Scientist: The target is the protein component of ribonuclease P from Nevskia, part of the enzyme that trims precursor tRNAs.

Its sequence is: MHARAQLQRRVRIRQPAEFKQAFAKGFRITRTPLAAVCRPNNGTDHARLGLAIARKAAPRAVDRNRIKRQIRENFRHNQQRLPAVDLVFYGTPGLHGMNNEQLRATLAEIWLKVIDRCGGYTSYSSDSSAPTSAS

The starting design, a 77-residue minibinder, is: EENLSEAEKRERLELSVAALQDQLDDVLDELGDEEWVDRMFSKLRSIAKENADDPEKASKIVEELHKEIEAYEEAHQ

What is the site like?

Colleague: It has a hydrophobic patch, including target Phe19, Phe23 and Tyr90, bordered by arginines and lysines. The binder's first helix lies across it, and its third helix sits by target Arg14 to Pro16. All structures and effects on binding here are computed, not measured.

Scientist: The first round puts histidine in place of the binder's Glu2. What happens?

Colleague: Predicted binding is about the same, so the starting design remains the running best. Neither side chain makes a lasting contact with the target from this loop.

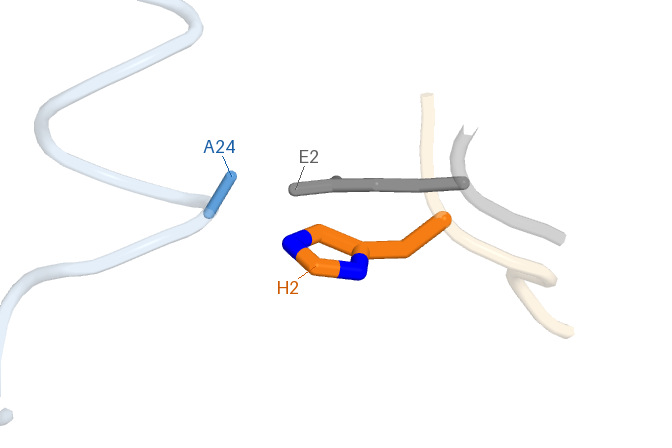
Histidine (orange) in place of binder Glu2 (gray), with target Ala24 (blue). Here and below, any dashes link polar atoms that lie close in one sampled model; a bond that most other predictions lack is treated as absent in the text.

Scientist: And tyrosine in place of Ala18, in the binder's first helix?

Colleague: The modelled interface deteriorates, and the edit is dropped. Alanine rests against target Ala52 and Ala54, whereas the tyrosine variant cannot be placed reliably. There is probably too little room for a ring.

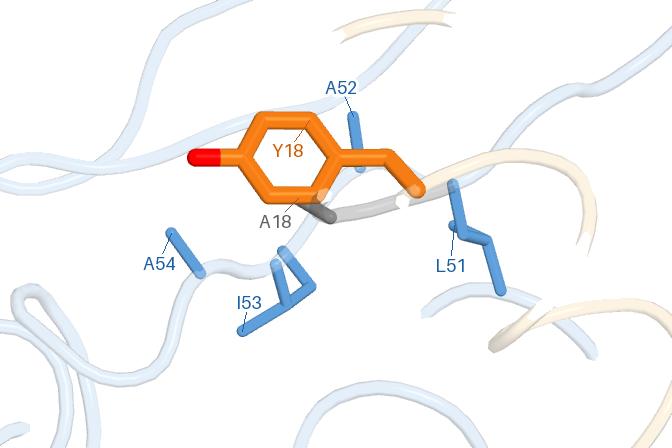
Tyrosine in place of Ala18, with target Leu51 to Ala54.

Scientist: What about leucine in place of Arg12, on the same helix?

Colleague: Predicted binding hardly changes, so arginine stays. It lies against target Phe23, and leucine touches both Phe23 and Lys20. That suggests the hydrocarbon part of the side chain matters more here than the charge.

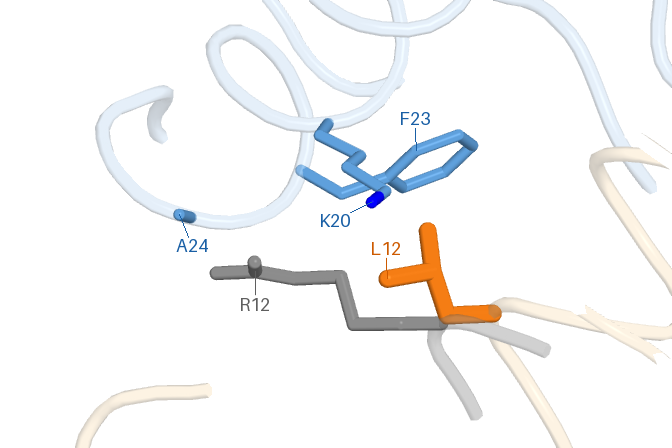
Leucine in place of binder Arg12, with target Lys20, Phe23 and Ala24.

Scientist: The next round combines arginine in place of Glu2, arginine in place of Glu11 and glutamine in place of Glu73.

Colleague: Together they are predicted to impair binding, and none is kept. Binder Glu2 has no stable partner, Glu11 grazes target Arg28 and Tyr90, and Glu73, in the third helix, forms salt bridges with target Arg9 and Arg14. The variant's position is uncertain. Removing acids and adding positive charge plausibly suits this basic surface poorly, but no single edit can be blamed.

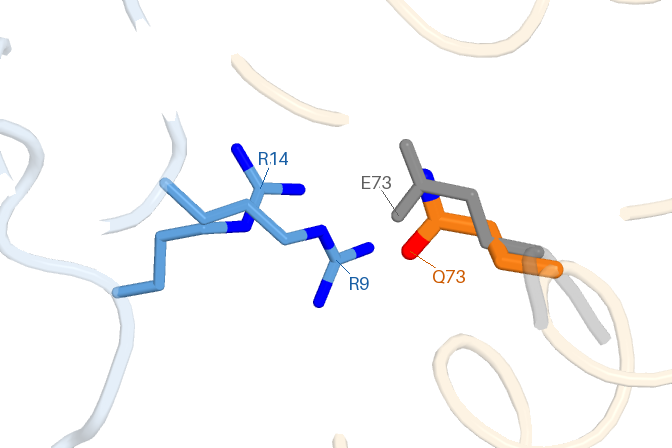
Glutamine in place of Glu73, overlaid on the earlier design's pose, with target Arg9 and Arg14.

Scientist: How does aspartate in place of Glu11 do, in the first helix?

Colleague: The modelled interface is about as good as before, and glutamate stays. Aspartate trades the glancing contacts with target Arg28 and Tyr90 for a salt bridge to Lys56. A new ion pair need not bring a net gain.

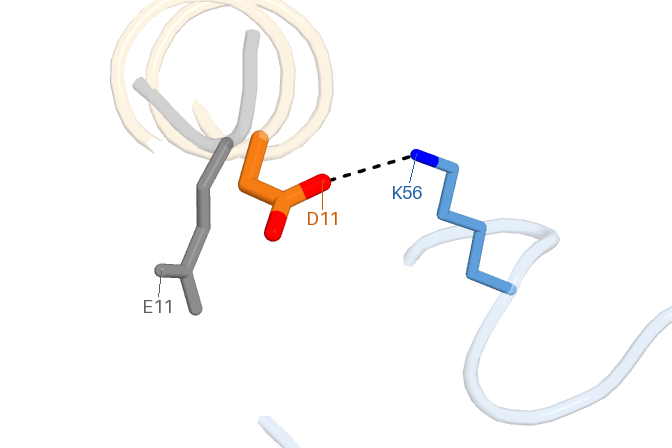
Aspartate in place of Glu11, with target Lys56 and the old binder overlaid on the new pose.

Scientist: And arginine in place of Lys43, in the second helix?

Colleague: Predicted binding is stronger, and this becomes the running best. Neither residue holds a contact with the target. Elsewhere, binder Ala18 gains packing against target Ile53 and binder His66 against target Phe19, while binder Glu63 leaves target Pro16. The contacts don't explain how the edit brings this about.

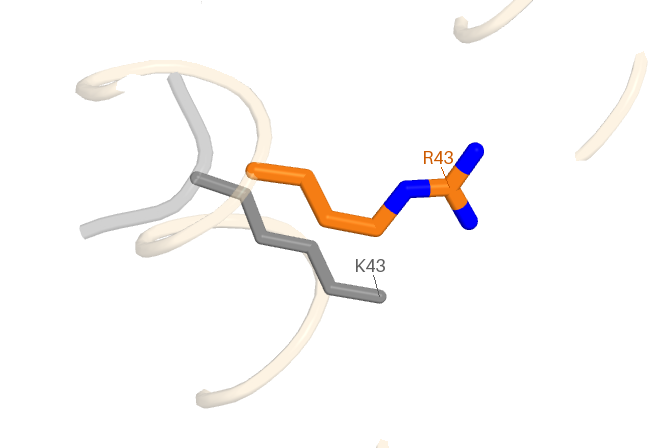
Arginine in place of binder Lys43.

Scientist: Back in the first helix, what does glutamine in place of Glu14 do?

Colleague: It is predicted to impair binding, so it is set aside. Glutamate lies against target Lys56 and forms a salt bridge with it, while the variant has no dependable pose. Glutamine is similar in size but neutral, which points to the lost charge.

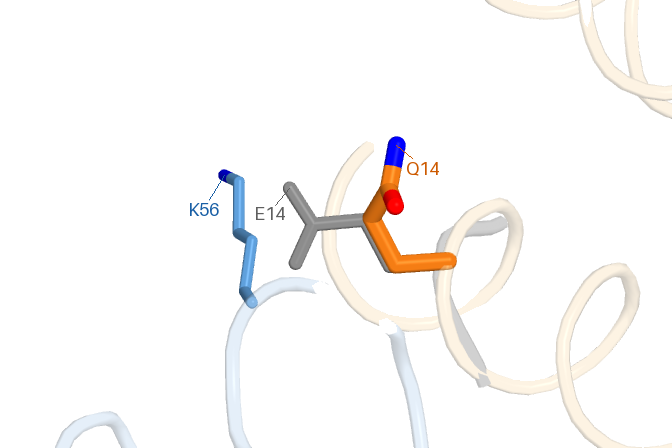
Glutamine in place of Glu14, with target Lys56.

Scientist: Further along that helix, glutamate in place of Asp22?

Colleague: Predicted binding is weaker, and aspartate stays. It packs against target Lys68 and pairs with the charges of Lys68 and Arg72. Glutamate's contacts are uncertain, but since the charge is preserved, its extra length is the likely problem.

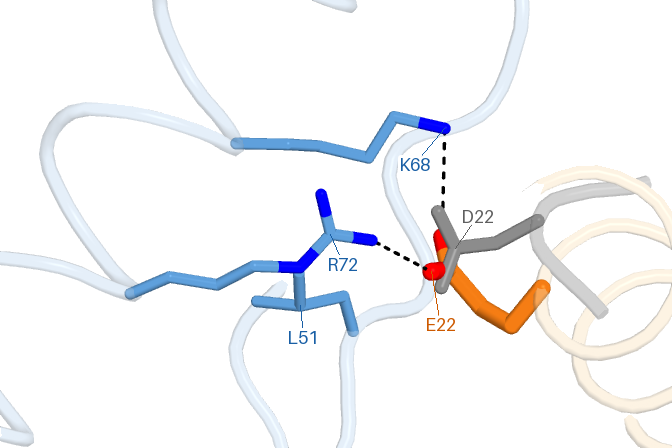
Glutamate in place of Asp22, with target Leu51, Lys68 and Arg72.

Scientist: What about serine in place of Ala19, also in the first helix?

Colleague: The modelled interface deteriorates, so the running best stands. The binder's alanine sits against target Phe19, and the serine variant finds no clear placement. A hydroxyl there may give up water without finding a hydrogen-bond partner.

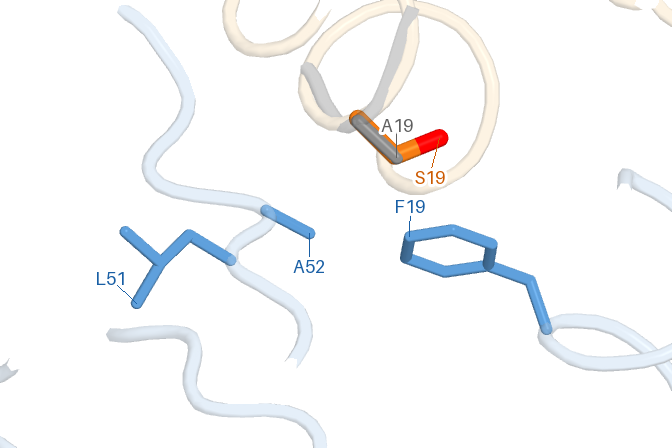
Serine in place of binder Ala19, with target Phe19, Leu51 and Ala52.

Scientist: And arginine in place of Ala19?

Colleague: Predicted binding is far weaker, and alanine stays again. No trustworthy pose emerges, but a long, charged side chain probably cannot fit where a methyl group meets target Phe19. Both rounds suggest that this position favors something small and nonpolar.

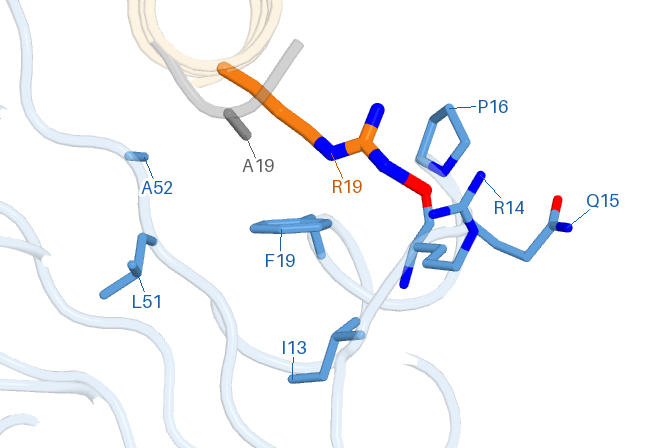
Arginine in place of binder Ala19, with target Ile13 to Pro16, Phe19, Leu51 and Ala52.

Scientist: Next come alanine in place of Glu11 and nothing else. How does that fare?

Colleague: The edit is predicted to impair binding and is not kept. In the running best, Glu11 forms a salt bridge with target Arg28. Alanine cannot do that, which may explain the result, though the variant's contacts are unresolved.

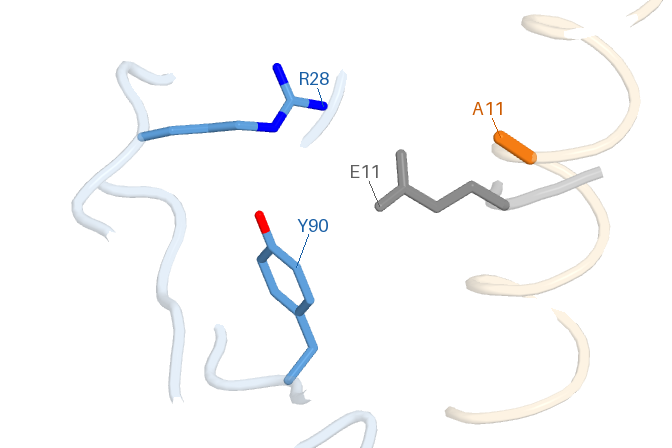
Alanine in place of Glu11, with target Arg28 and Tyr90.

Scientist: What about alanine in place of Glu11 together with methionine in place of Arg12 and asparagine in place of Asp22?

Colleague: The modelled interface improves, and all three enter the running best. The binder shifts on the target. Its Ala11 now touches target Phe23 instead of bridging to Arg28, and its Met12 reaches target Lys20 and Ala24 as well as Phe23. Asn22 gives up aspartate's salt bridges but nestles against target Leu51, Ala52, Ile53 and Lys68. It hydrogen-bonds to the backbone of Ala52 and Ile53, while its own backbone bonds to Lys68. An amide can both donate and accept hydrogen bonds, which suits exposed backbone.

Elsewhere, binder Leu15 gains target Phe19 and Val88, and binder Gln21 gains target Arg55. Binder Glu14 and Ala18 lose their packing with target Lys56 and Ile53 respectively, and binder Asp26 loses its bridge to target Arg12. The credit belongs to the combination, even though it includes an edit that is unfavorable alone.

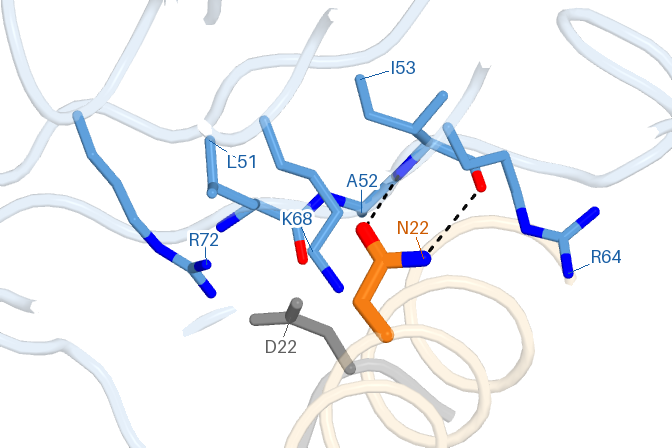
Asparagine in place of Asp22, with target Leu51 to Ile53, Arg64, Lys68 and Arg72.

Scientist: In the second helix, what does tyrosine in place of Phe41 do?

Colleague: Predicted binding is weaker, so phenylalanine stays. It only brushes target Arg55, and tyrosine has no persistent contact. Binder Asn22 also loses its hydrogen bond to the backbone of target Ala52, so the cost may be indirect.

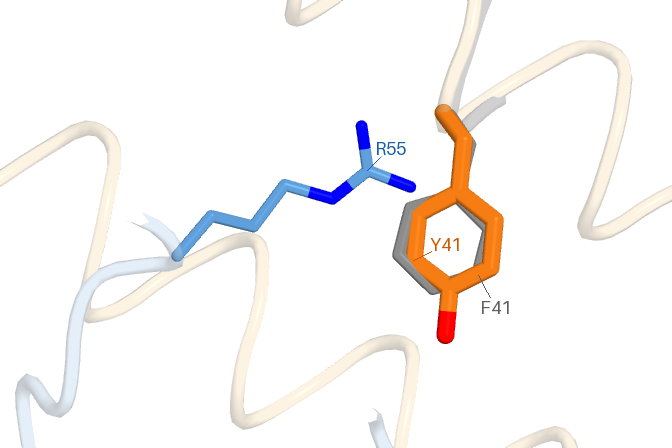
Tyrosine in place of Phe41, with target Arg55.

Scientist: And phenylalanine in place of Leu15, in the first helix?

Colleague: That is predicted to improve binding, and it is carried forward. Leucine already touches target Phe19, Phe23, Ala52, Val88 and Tyr90. Phenylalanine keeps those and reaches Val37, so the larger ring probably fills this aromatic-lined patch more fully. Meanwhile, target Lys20 gains packing with binder Ser16 and loses a salt bridge with binder Glu63.

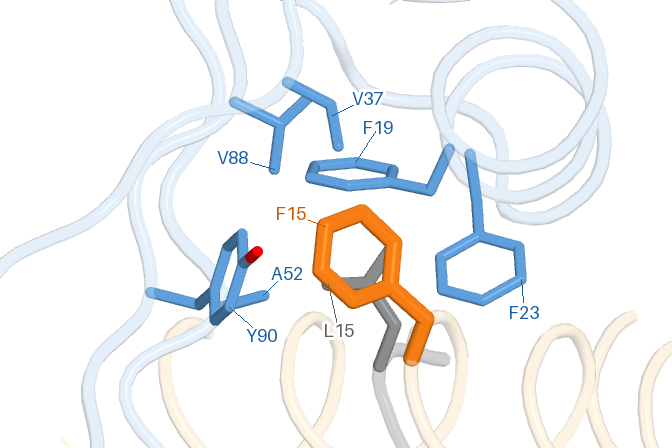
Phenylalanine in place of Leu15, with target Phe19, Phe23, Val37, Ala52, Val88 and Tyr90.

Scientist: Another round on that helix has tyrosine in place of Met12, methionine in place of Asn22 and tryptophan in place of Asp26.

Colleague: The modelled interface deteriorates sharply, and all three are discarded. In the running best, Met12 lies against target Lys20, Phe23 and Ala24, Asn22 bonds to the target's backbone, and Asp26 forms salt bridges with target Lys68 and Arg72. The variant cannot be positioned with confidence. It loses an amide and an acid while adding bulk, and any of those could contribute.

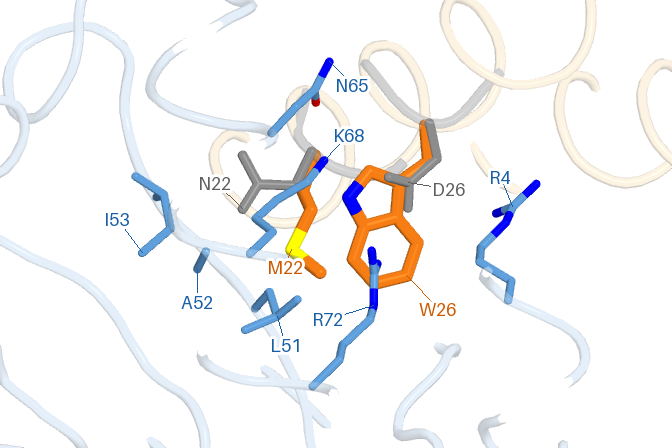
Methionine in place of Asn22 and tryptophan in place of Asp26, overlaid on the earlier design's pose, with target residues including Ala52, Ile53, Lys68 and Arg72.

Scientist: What about valine in place of Ser16, on the same helix?

Colleague: Predicted binding is stronger, making this the running best. Serine touches target Lys20, whereas valine packs against Pro16, whose nonpolar ring plausibly suits it. In the third helix, binder Glu63 regains its bridge to target Lys20 and binder His66 bonds to the backbone of target Arg14, although binder Val62 loses contact with Pro16.

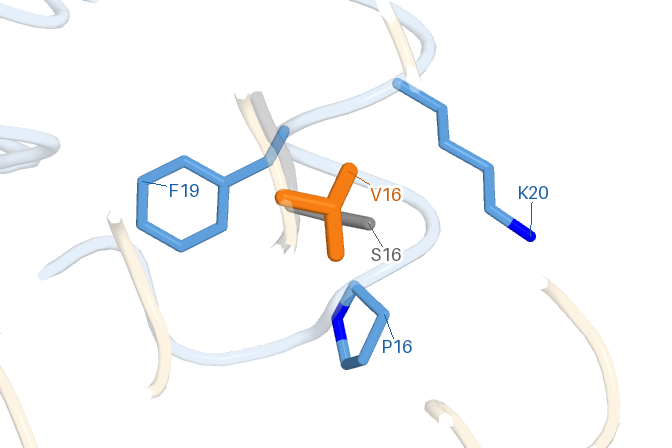
Valine in place of binder Ser16, with target Pro16, Phe19 and Lys20.

Scientist: Which design is best overall?

Colleague: That one, carrying Ala11, Met12, Phe15, Val16, Asn22 and Arg43. Its predicted binding is far stronger than the starting design's, and its interface is modelled with confidence.

Its sequence is: EENLSEAEKRAMLEFVVAALQNQLDDVLDELGDEEWVDRMFSRLRSIAKENADDPEKASKIVEELHKEIEAYEEAHQ

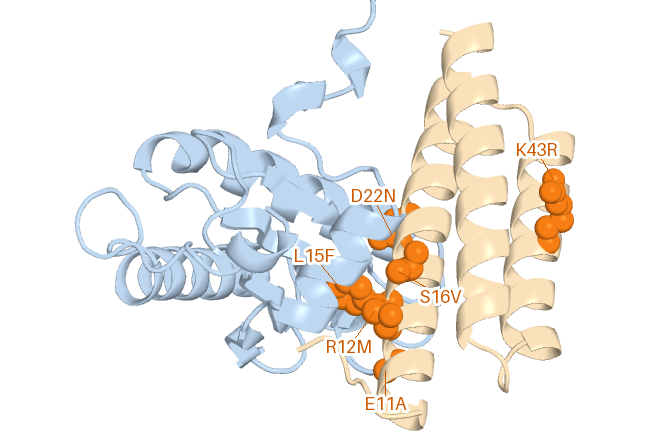
The final complex, with the target pale blue, the binder pale orange and side chains that differ from the start as orange spheres.

Scientist: So what does this target want from a binder?

Colleague: The predictions favor a helix with a nonpolar face. That means an aromatic ring at binder position 15 among target Phe19, Phe23, Val88 and Tyr90, valine at 16 against target Pro16, and small alanines at 18 and 19. They also favor asparagine at 22, bonding to the backbone of target Ala52 and Ile53, with Ala11 and Met12 against target Phe23, though those three are supported only as a set.

Around that core, the favored design meets the target's positive charges with acids. Binder Asp25 and Asp26 face target Arg64, Lys68 and Arg72, binder Glu63 pairs with target Lys20, and binder Glu70 and Glu73 pair with target Arg14, next to where binder His66 rests. Arginine is favored at 43 for unclear reasons.

The predictions argue against a bulky ring at 18, polar or large side chains at 19, glutamate at 22, tyrosine at 41, and enlarging 12, 22 and 26 together. They also discourage removing an acid that pairs with the target unless new contacts make up for it.